# Shaping a nanobody against a Nocardiopsis DUF222 protein

The site on this DUF222 domain-containing protein from Nocardiopsis posed a mixed chemical problem. Aromatic and aliphatic side chains lay among histidines, acidic groups and exposed backbone, so a binder had to cover nonpolar surface while giving nearby polar groups partners to replace water. The structures and binding effects described here were predicted computationally and should not be taken as experimental results.

Target sequence: MTAELAEGLRNWAEGYTADTAAVNLLIEHDVWLRRPDFVNRCVHQVPVSALVDPVRPIAHIDWEKAVKALNRRTFPASSSETGVLRIAASLAEDHPVKLRDALVGMDATTTAAVLTALTTAAGHRDRITLTLAARSRPDWL

Starting nanobody (VHH) sequence: DVQLQASGGGSVQAGGSLRLSCVASQNVSRFVLVGWYRQVPGSQRERVALILRDGIYYAGSVEGRFTISRDNAKNSIYLQMNNLKPEDSAVYYCRAYFSDDYWGQGTQVTVSS

Co-folded model of the target and the binder:
Amino acid sequence: MTAELAEGLRNWAEGYTADTAAVNLLIEHDVWLRRPDFVNRCVHQVPVSALVDPVRPIAHIDWEKAVKALNRRTFPASSSETGVLRIAASLAEDHPVKLRDALVGMDATTTAAVLTALTTAAGHRDRITLTLAARSRPDWL
Amino acid sequence: DVQLQASGGGSVQAGGSLRLSCVASQNVSRFVLVGWYRQVPGSQRERVALILRDGIYYAGSVEGRFTISRDNAKNSIYLQMNNLKPEDSAVYYCRAYFSDDYWGQGTQVTVSS
Repeated sequence: MTAELAEGLRNWAEGYTADTAAVNLLIEHDVWLRRPDFVNRCVHQVPVSALVDPVRPIAHIDWEKAVKALNRRTFPASSSETGVLRIAASLAEDHPVKLRDALVGMDATTTAAVLTALTTAAGHRDRITLTLAARSRPDWL
Repeated sequence: DVQLQASGGGSVQAGGSLRLSCVASQNVSRFVLVGWYRQVPGSQRERVALILRDGIYYAGSVEGRFTISRDNAKNSIYLQMNNLKPEDSAVYYCRAYFSDDYWGQGTQVTVSS
């Protein structure tokens, strides 16, 4: 994922809590935004002629197209990867998601990213601290 | 697909007013950008007034004189142009953008001194 792409998406989301949650989830997950098949199909740079500030890039995600592509199995992806994109689309534009299916096989780091996105979307990012338990175990036991 | 039909142009004396309309064939509520541009022959098309998700932009030369608005129920975008000057003479184009870029056919505005 390029720094310009992430900047463009954050600029789009600025001032909108739900969009911020969805965009930051995809940026933190760092899977979908690295994929040319997803980016070329579903991520659009706003043309320079339409920018108020030509040095401030703006990009946005076509969530409807993303969900349709997932439904058609256009993207080779794990169940965890699919779940993240469906959750992001649900946060941004109310696309339905079956949460039990979306969470199957999701590792702890990805789960923490999803939970962070939920705190952001609910407007409580500054009030809720998420801490991953260390994997260190007493090895003398 | 989206079709944009621009209208409301005409000839007016300096200091006069015109109201441009742009009717879309589909709901325009989800567009990233809607707005008005203008072009004088031999020049590049320039931004006049835009509605973006973050607010409204006006070119400095029209600020305070022009007002852009949108009526989602009528799928329409308007440009109210007051205190017109001869330098406002141009072909005015409406634009709508989401992933594809749509332009109206243009409407001529001519302001005589």

Residues were numbered sequentially along each chain, without an antibody numbering scheme. Each design was made from the running best, initially the starting nanobody.

## 1. Positions 97 and 98

Asparagine in place of Tyr97, with tyrosine in place of Phe98, was predicted to weaken binding. In CDR3, Tyr97 had rested on target Val46 and Pro47 and hydrogen-bonded to the Gln45 backbone. Phe98 had lain against target His60 and Asp62, with a backbone hydrogen bond to His60. No reliable complex emerged, so the lost ring at 97 and the added hydroxyl at 98 both remained possible causes.

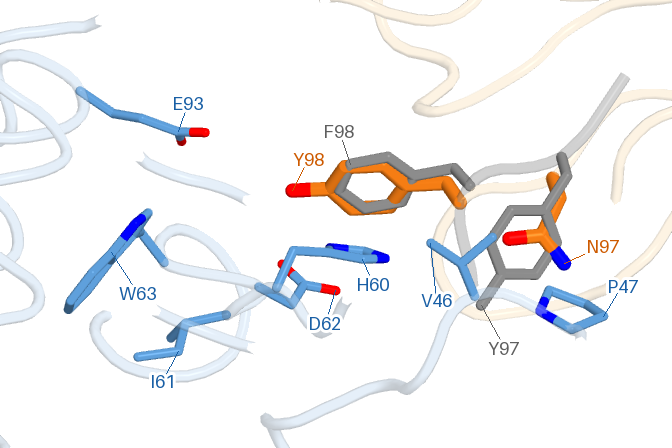
Asparagine in place of Tyr97 and tyrosine in place of Phe98, with old side chains gray, new ones orange and target residues, including Val46, Pro47 and His60, blue. Dashes in these pictures mark polar contacts in a single prediction; the text goes by what most predictions agree on, which may be fewer bonds.

## 2. Positions 32 and 53

With tyrosine in place of Val32 and phenylalanine in place of Arg53, predicted binding was far weaker. Val32 in CDR1 had fitted against target Trp12 and His60. Arg53 in CDR2 had contacted target Trp12 and Tyr16 and formed a salt bridge with Asp19. The new arrangement was uncertain, but phenylalanine could not pair with an acid, and tyrosine may have crowded the valine's space.

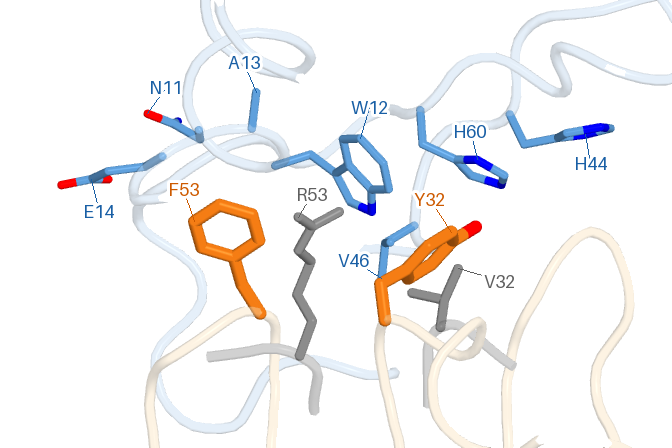
Tyrosine in place of Val32 and phenylalanine in place of Arg53, with target Trp12 and His60.

## 3. Positions 54 and 97

Tyrosine in place of Asp54 and phenylalanine in place of Tyr97 left predicted binding about the same. Asp54 in CDR2 had only grazed target Glu14 and Tyr16, whereas tyrosine reached target Ile58. Phe97 lost the hydrogen bond but covered target Gln45, Val46 and Pro47. The effects may have been small or offsetting, and neither edit was kept.

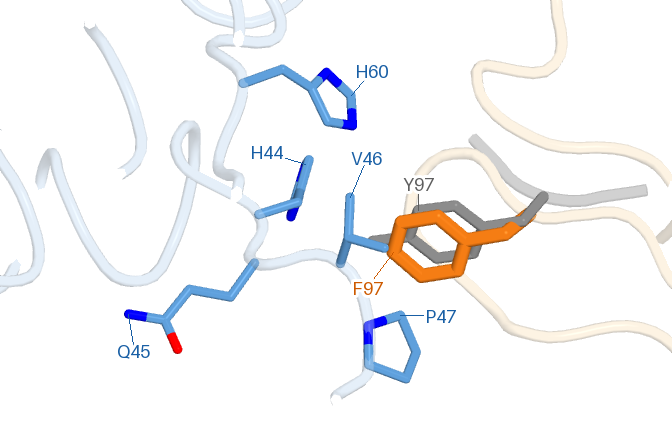
Phenylalanine in place of Tyr97, with target Gln45, Val46 and Pro47.

## 4. Positions 53 and 97

Lysine in place of Arg53 and aspartate in place of Tyr97 were predicted to weaken binding greatly. The binder could not be placed with confidence. Lysine kept a positive charge for target Asp19 but lacked arginine's flat guanidinium group, which may have suited target Trp12 and Tyr16. Aspartate probably made a poor cover for the target's nonpolar Val46 and Pro47.

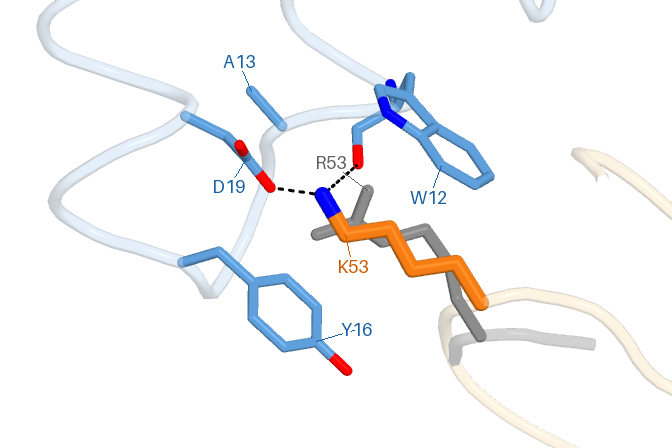
Lysine in place of Arg53, with target Trp12, Tyr16 and Asp19.

## 5. Positions 57 and 97

This design carried lysine in place of Tyr57 and glutamate in place of Tyr97, and its predicted binding was much weaker. Tyr57 in CDR2 had leaned on target Val52, and Tyr97 on target Val46 and Pro47. Both edits offered charge to nonpolar surface, a plausible penalty, although no dependable structure showed it.

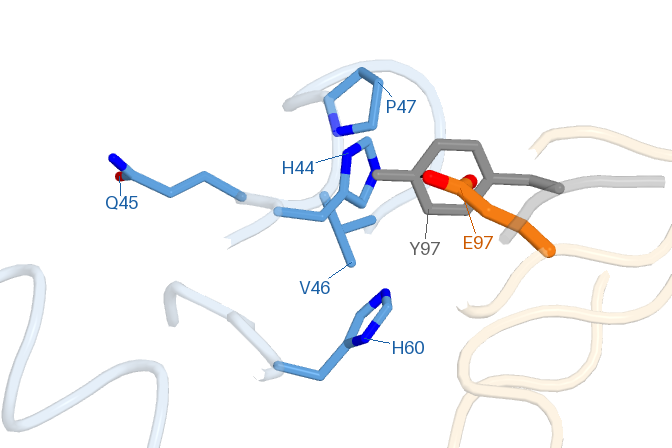
Glutamate in place of Tyr97, with target Gln45, Val46 and Pro47.

## 6. Positions 57 and 97

Histidine in place of Tyr57, with phenylalanine in place of Tyr97, was predicted to strengthen binding. His57 maintained contact with target Val52, while Phe97 lay across target Gln45, Val46 and Pro47, suggesting that the tyrosine's hydrogen bond was dispensable. Phe97 had also appeared in design 3, so its partner edit seemed to matter, though the contacts did not explain the gain. Both edits entered the running best.

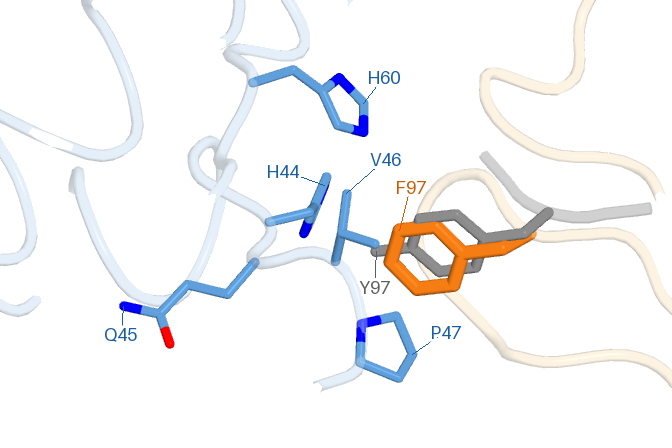
Phenylalanine in place of Tyr97, with target Gln45, Val46 and Pro47.

## 7. Positions 50 and 99

With phenylalanine in place of Leu50 and alanine in place of Ser99, predicted binding was stronger. Leu50 in CDR2 had scarcely reached target Ala50, whereas the larger ring met target Val52. Ala99 in CDR3 stayed against target His44 without needing a hydroxyl.

Elsewhere, binder Leu52 gained contact with target Val46, and binder Asp54 formed a hydrogen bond to target Tyr16 as binder Arg53 lost its backbone hydrogen bond to that residue. The benefit may have come from either edit or from this wider adjustment. Both edits were carried forward.

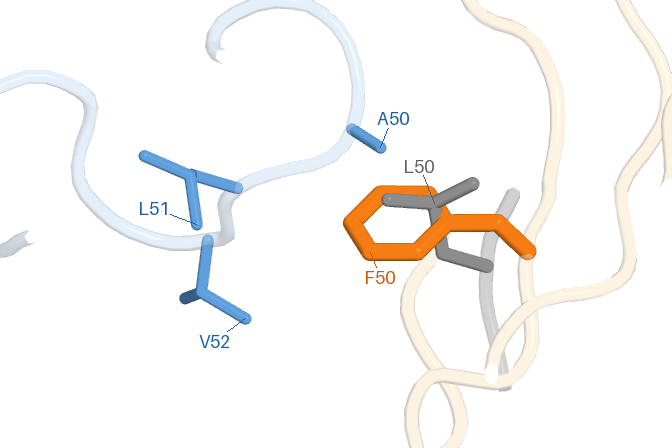
Phenylalanine in place of Leu50, with target Ala50, Leu51 and Val52.

## 8. Positions 53 and 95

Tryptophan in place of Arg53 and valine in place of Arg95 made predicted binding far weaker. In the running best, Arg53 paired with target Asp19 and hydrogen-bonded to the Trp12 backbone, while Arg95 in CDR3 hydrogen-bonded to target Ser49. The new complex was unresolved, but tryptophan could not supply the charge, nor valine a side-chain hydrogen bond.

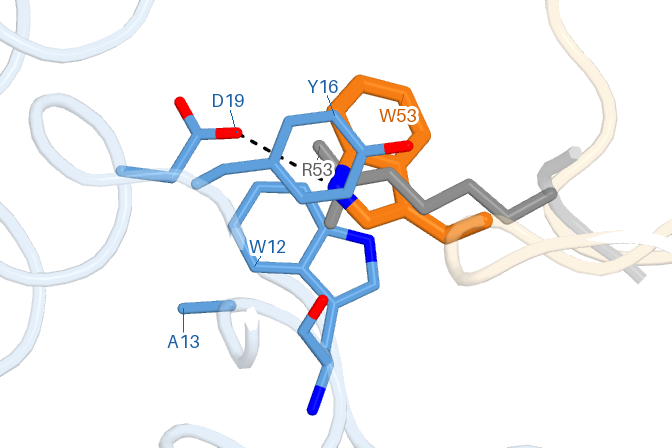
Tryptophan in place of Arg53, with target Trp12, Tyr16 and Asp19.

## 9. Positions 53 and 98

Serine in place of Arg53 and glutamate in place of Phe98 were predicted to weaken binding sharply. No trustworthy placement was found. Serine was probably too short to span target Trp12, Tyr16 and Asp19, and glutamate may have been repelled by target Asp62, where the neutral ring had sat.

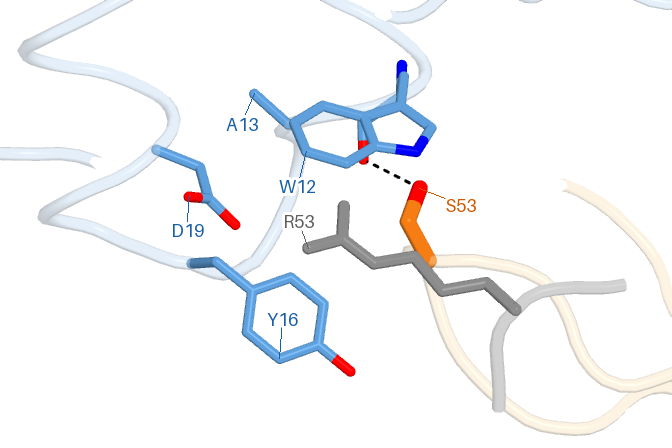
Serine in place of Arg53, with target Trp12, Tyr16 and Asp19.

## 10. Positions 98 and 99

With leucine in place of both Phe98 and Ala99, predicted binding was much weaker. The geometry was uncertain, but hydrophobicity alone appeared insufficient. A branched chain may have matched target His60 less well than a flat ring, or leucine may have been too bulky beside target His44.

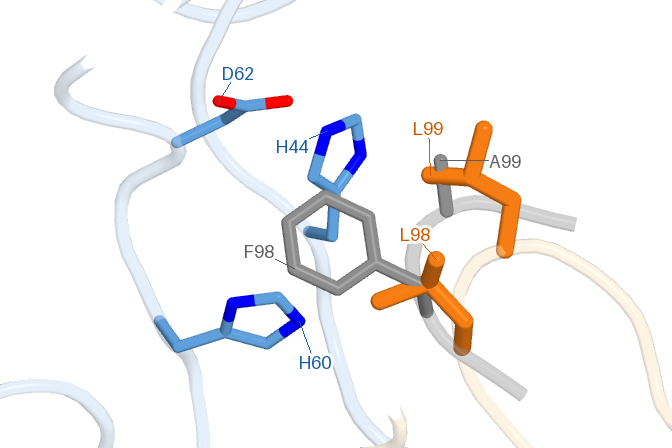
Leucine in place of Phe98 and Ala99, with target His44, His60 and Asp62.

## 11. Positions 52 and 98

Tyrosine in place of Leu52, combined with serine in place of Phe98, greatly weakened predicted binding. Leu52 in CDR2 had touched target Val46, and Phe98 had covered target His60 and Asp62. Without a credible structure, extra bulk at 52 and lost packing at 98 could only be suspected.

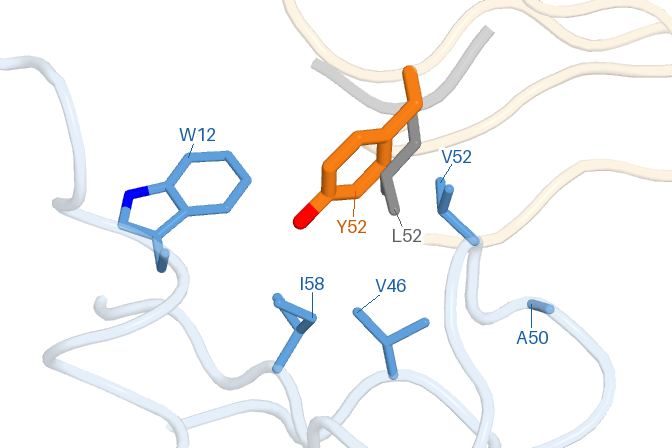
Tyrosine in place of Leu52, with target Trp12, Val46, Val52 and Ile58.

## 12. Positions 95 and 98

Asparagine in place of Arg95 and proline in place of Phe98 were predicted to weaken binding severely. The new contacts could not be assigned. Asparagine may have fallen short of target Ser49. Proline removed the aromatic ring and constrained the loop, possibly disrupting the backbone hydrogen bond to target His60.

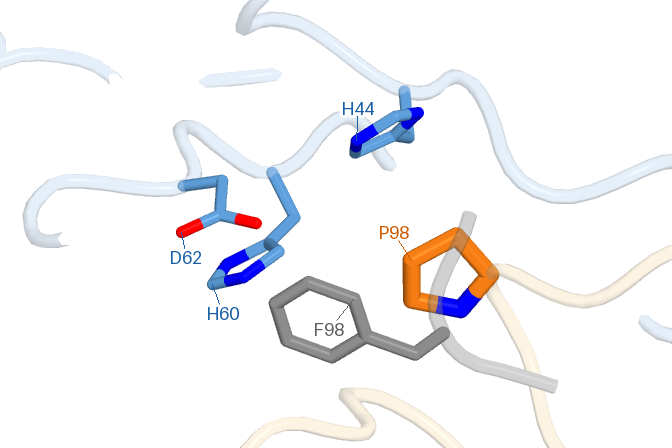
Proline in place of Phe98, with target His44, His60 and Asp62.

## 13. Positions 32 and 98

For histidine in place of Val32 and tyrosine in place of Phe98, predicted binding was far weaker. Both original residues had touched target His60, so larger, more polar replacements may have crowded that surface, though no clear arrangement emerged. As in design 1, the second edit obscured the effect of Tyr98 itself.

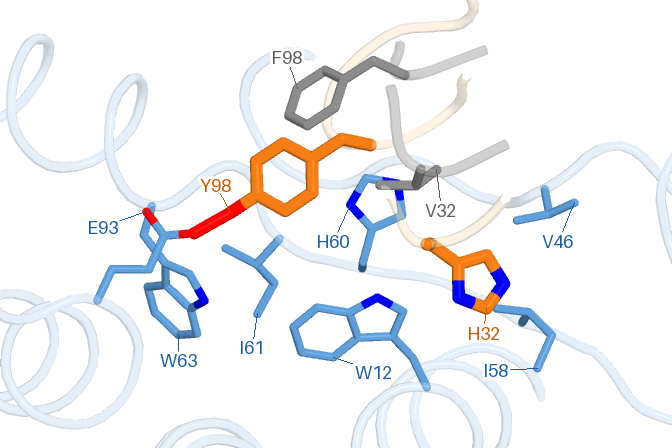
Histidine in place of Val32 and tyrosine in place of Phe98, with target Trp12 and His60.

## 14. Positions 52 and 95

Tyrosine in place of Leu52 and serine in place of Arg95 gave much weaker predicted binding. Tyr52 met target Trp12, Val52 and Ile58 instead of Val46. Ser95 lost the hydrogen bond to target Ser49 and had no lasting contact. The tyrosine's broader packing either failed to offset that loss or was itself unfavorable.

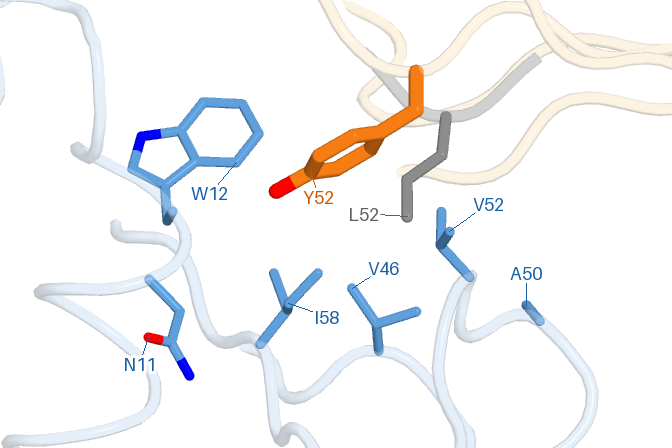
Tyrosine in place of Leu52, with target Trp12, Val46, Val52 and Ile58.

## 15. Positions 50 and 55

Threonine in place of both Phe50 and Gly55 was predicted to strengthen binding. Position 50 gave up its contact with target Val52, and neither CDR2 threonine consistently touched the target, while binder Arg95 gained packing against target Pro47. Contacts at the edited positions did not explain the gain, which may have reflected a shift in loop shape. Both threonines joined the running best.

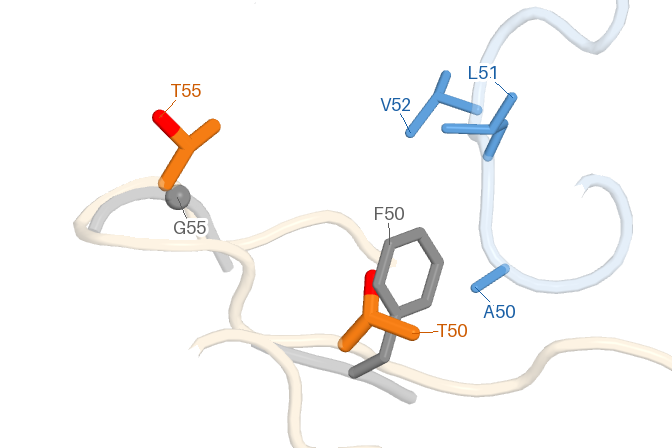
Threonine in place of Phe50 and Gly55, with target Ala50, Leu51 and Val52.

## 16. Positions 30 and 99

With tyrosine in place of Arg30 and glycine in place of Ala99, predicted binding was weaker. Arg30 in CDR1 had formed salt bridges with target Asp62 and Glu64, whereas neutral tyrosine found no stable partner. Gly99 only brushed target His44. Binder Arg95 also lost contact with target Pro47, and binder Phe98 its backbone hydrogen bond to target His60. Lost charge pairing and a looser CDR3 may both have contributed.

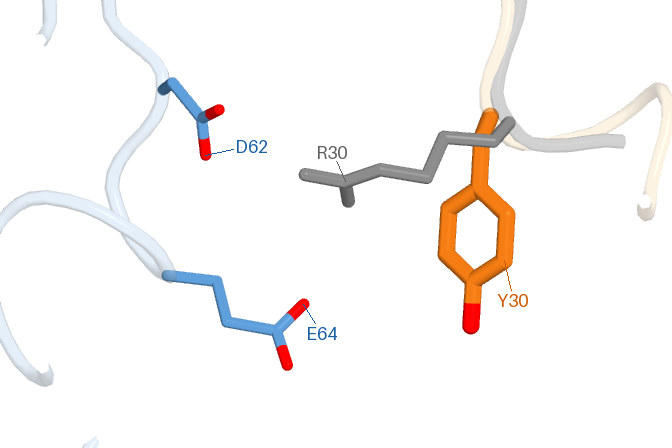
Tyrosine in place of Arg30, with target Asp62 and Glu64.

## 17. Positions 53 and 97

Methionine in place of Arg53 and leucine in place of Phe97 were predicted to weaken binding greatly. Met53 lay against target Trp12 and Ile58 but lost the Asp19 salt bridge, the Trp12 backbone hydrogen bond and the Tyr16 contact. Leu97 kept target Val46 and Pro47 but no longer covered Gln45. Binder Leu52 reached target Ile58, while binder Val32 and Arg95 parted from target Trp12 and Pro47, respectively. Aliphatic packing apparently could not replace what was lost.

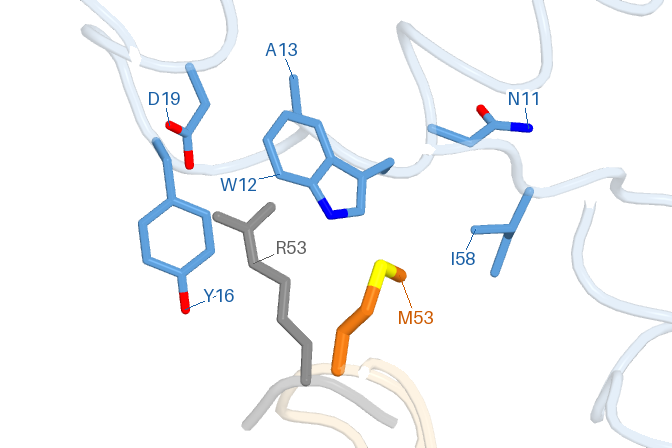
Methionine in place of Arg53, with target Trp12, Tyr16, Asp19 and Ile58.

## 18. Positions 97 and 101

Serine in place of Phe97 and threonine in place of Asp101 left predicted binding far weaker. Phe97 had covered target Gln45, Val46 and Pro47, whereas Asp101 in CDR3 had only skimmed target Pro47. Removing the ring was the likelier cause, but the edits were not separated and the modelled complex was unreliable.

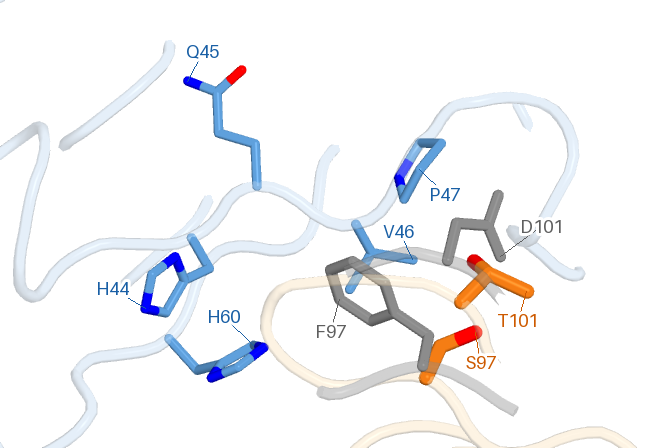
Serine in place of Phe97 and threonine in place of Asp101, with target Gln45, Val46 and Pro47.

## The overall best

Design 15 was the overall best, with a confidently modelled interface and far stronger predicted binding than the start. It carried threonine in place of Leu50 and Gly55, histidine in place of Tyr57, phenylalanine in place of Tyr97 and alanine in place of Ser99.

Final sequence: DVQLQASGGGSVQAGGSLRLSCVASQNVSRFVLVGWYRQVPGSQRERVATILRDTIHYAGSVEGRFTISRDNAKNSIYLQMNNLKPEDSAVYYCRAFFADDYWGQGTQVTVSS

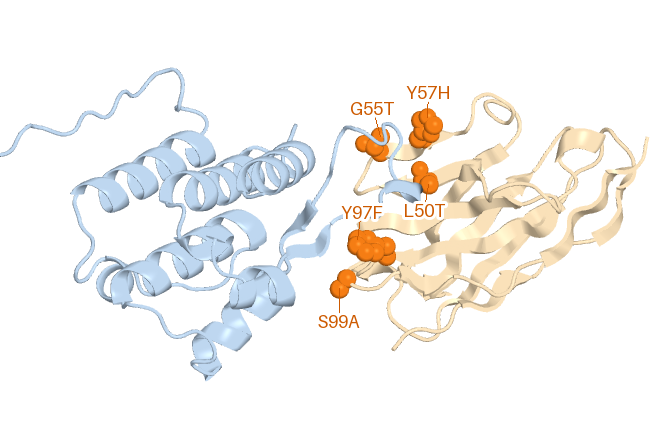
The whole final complex, with the target pale blue, the binder pale orange and side chains that differ from the start as orange spheres.

## What this target wanted from a binder

The predictions favored arginines facing the target's polar groups. Binder Arg53 paired with target Asp19 while lying against Trp12 and Tyr16, binder Arg30 met target Asp62 and Glu64, and binder Arg95 reached target Ser49 and Pro47. They also favored phenylalanines in CDR3, at 97 over target Gln45 to Pro47 and at 98 against target His60 and Asp62.

Around these, the favored binder had compact Val32 against target Trp12 and His60, small Ala99 against target His44, Leu33 on target Ala50 and the His57 ring on target Val52. Its framework Arg47 hydrogen-bonded to the backbone of target Leu51. Binder positions 50 and 55 needed no direct contact.

Because edits came in pairs, preferences at single positions remained inferences. The predictions disfavored designs that replaced binder Arg30, Arg53, Arg95 or Phe98, removed the aromatic ring at 97, introduced acids at 97 or 98, or added bulk at 32, 52 or 99.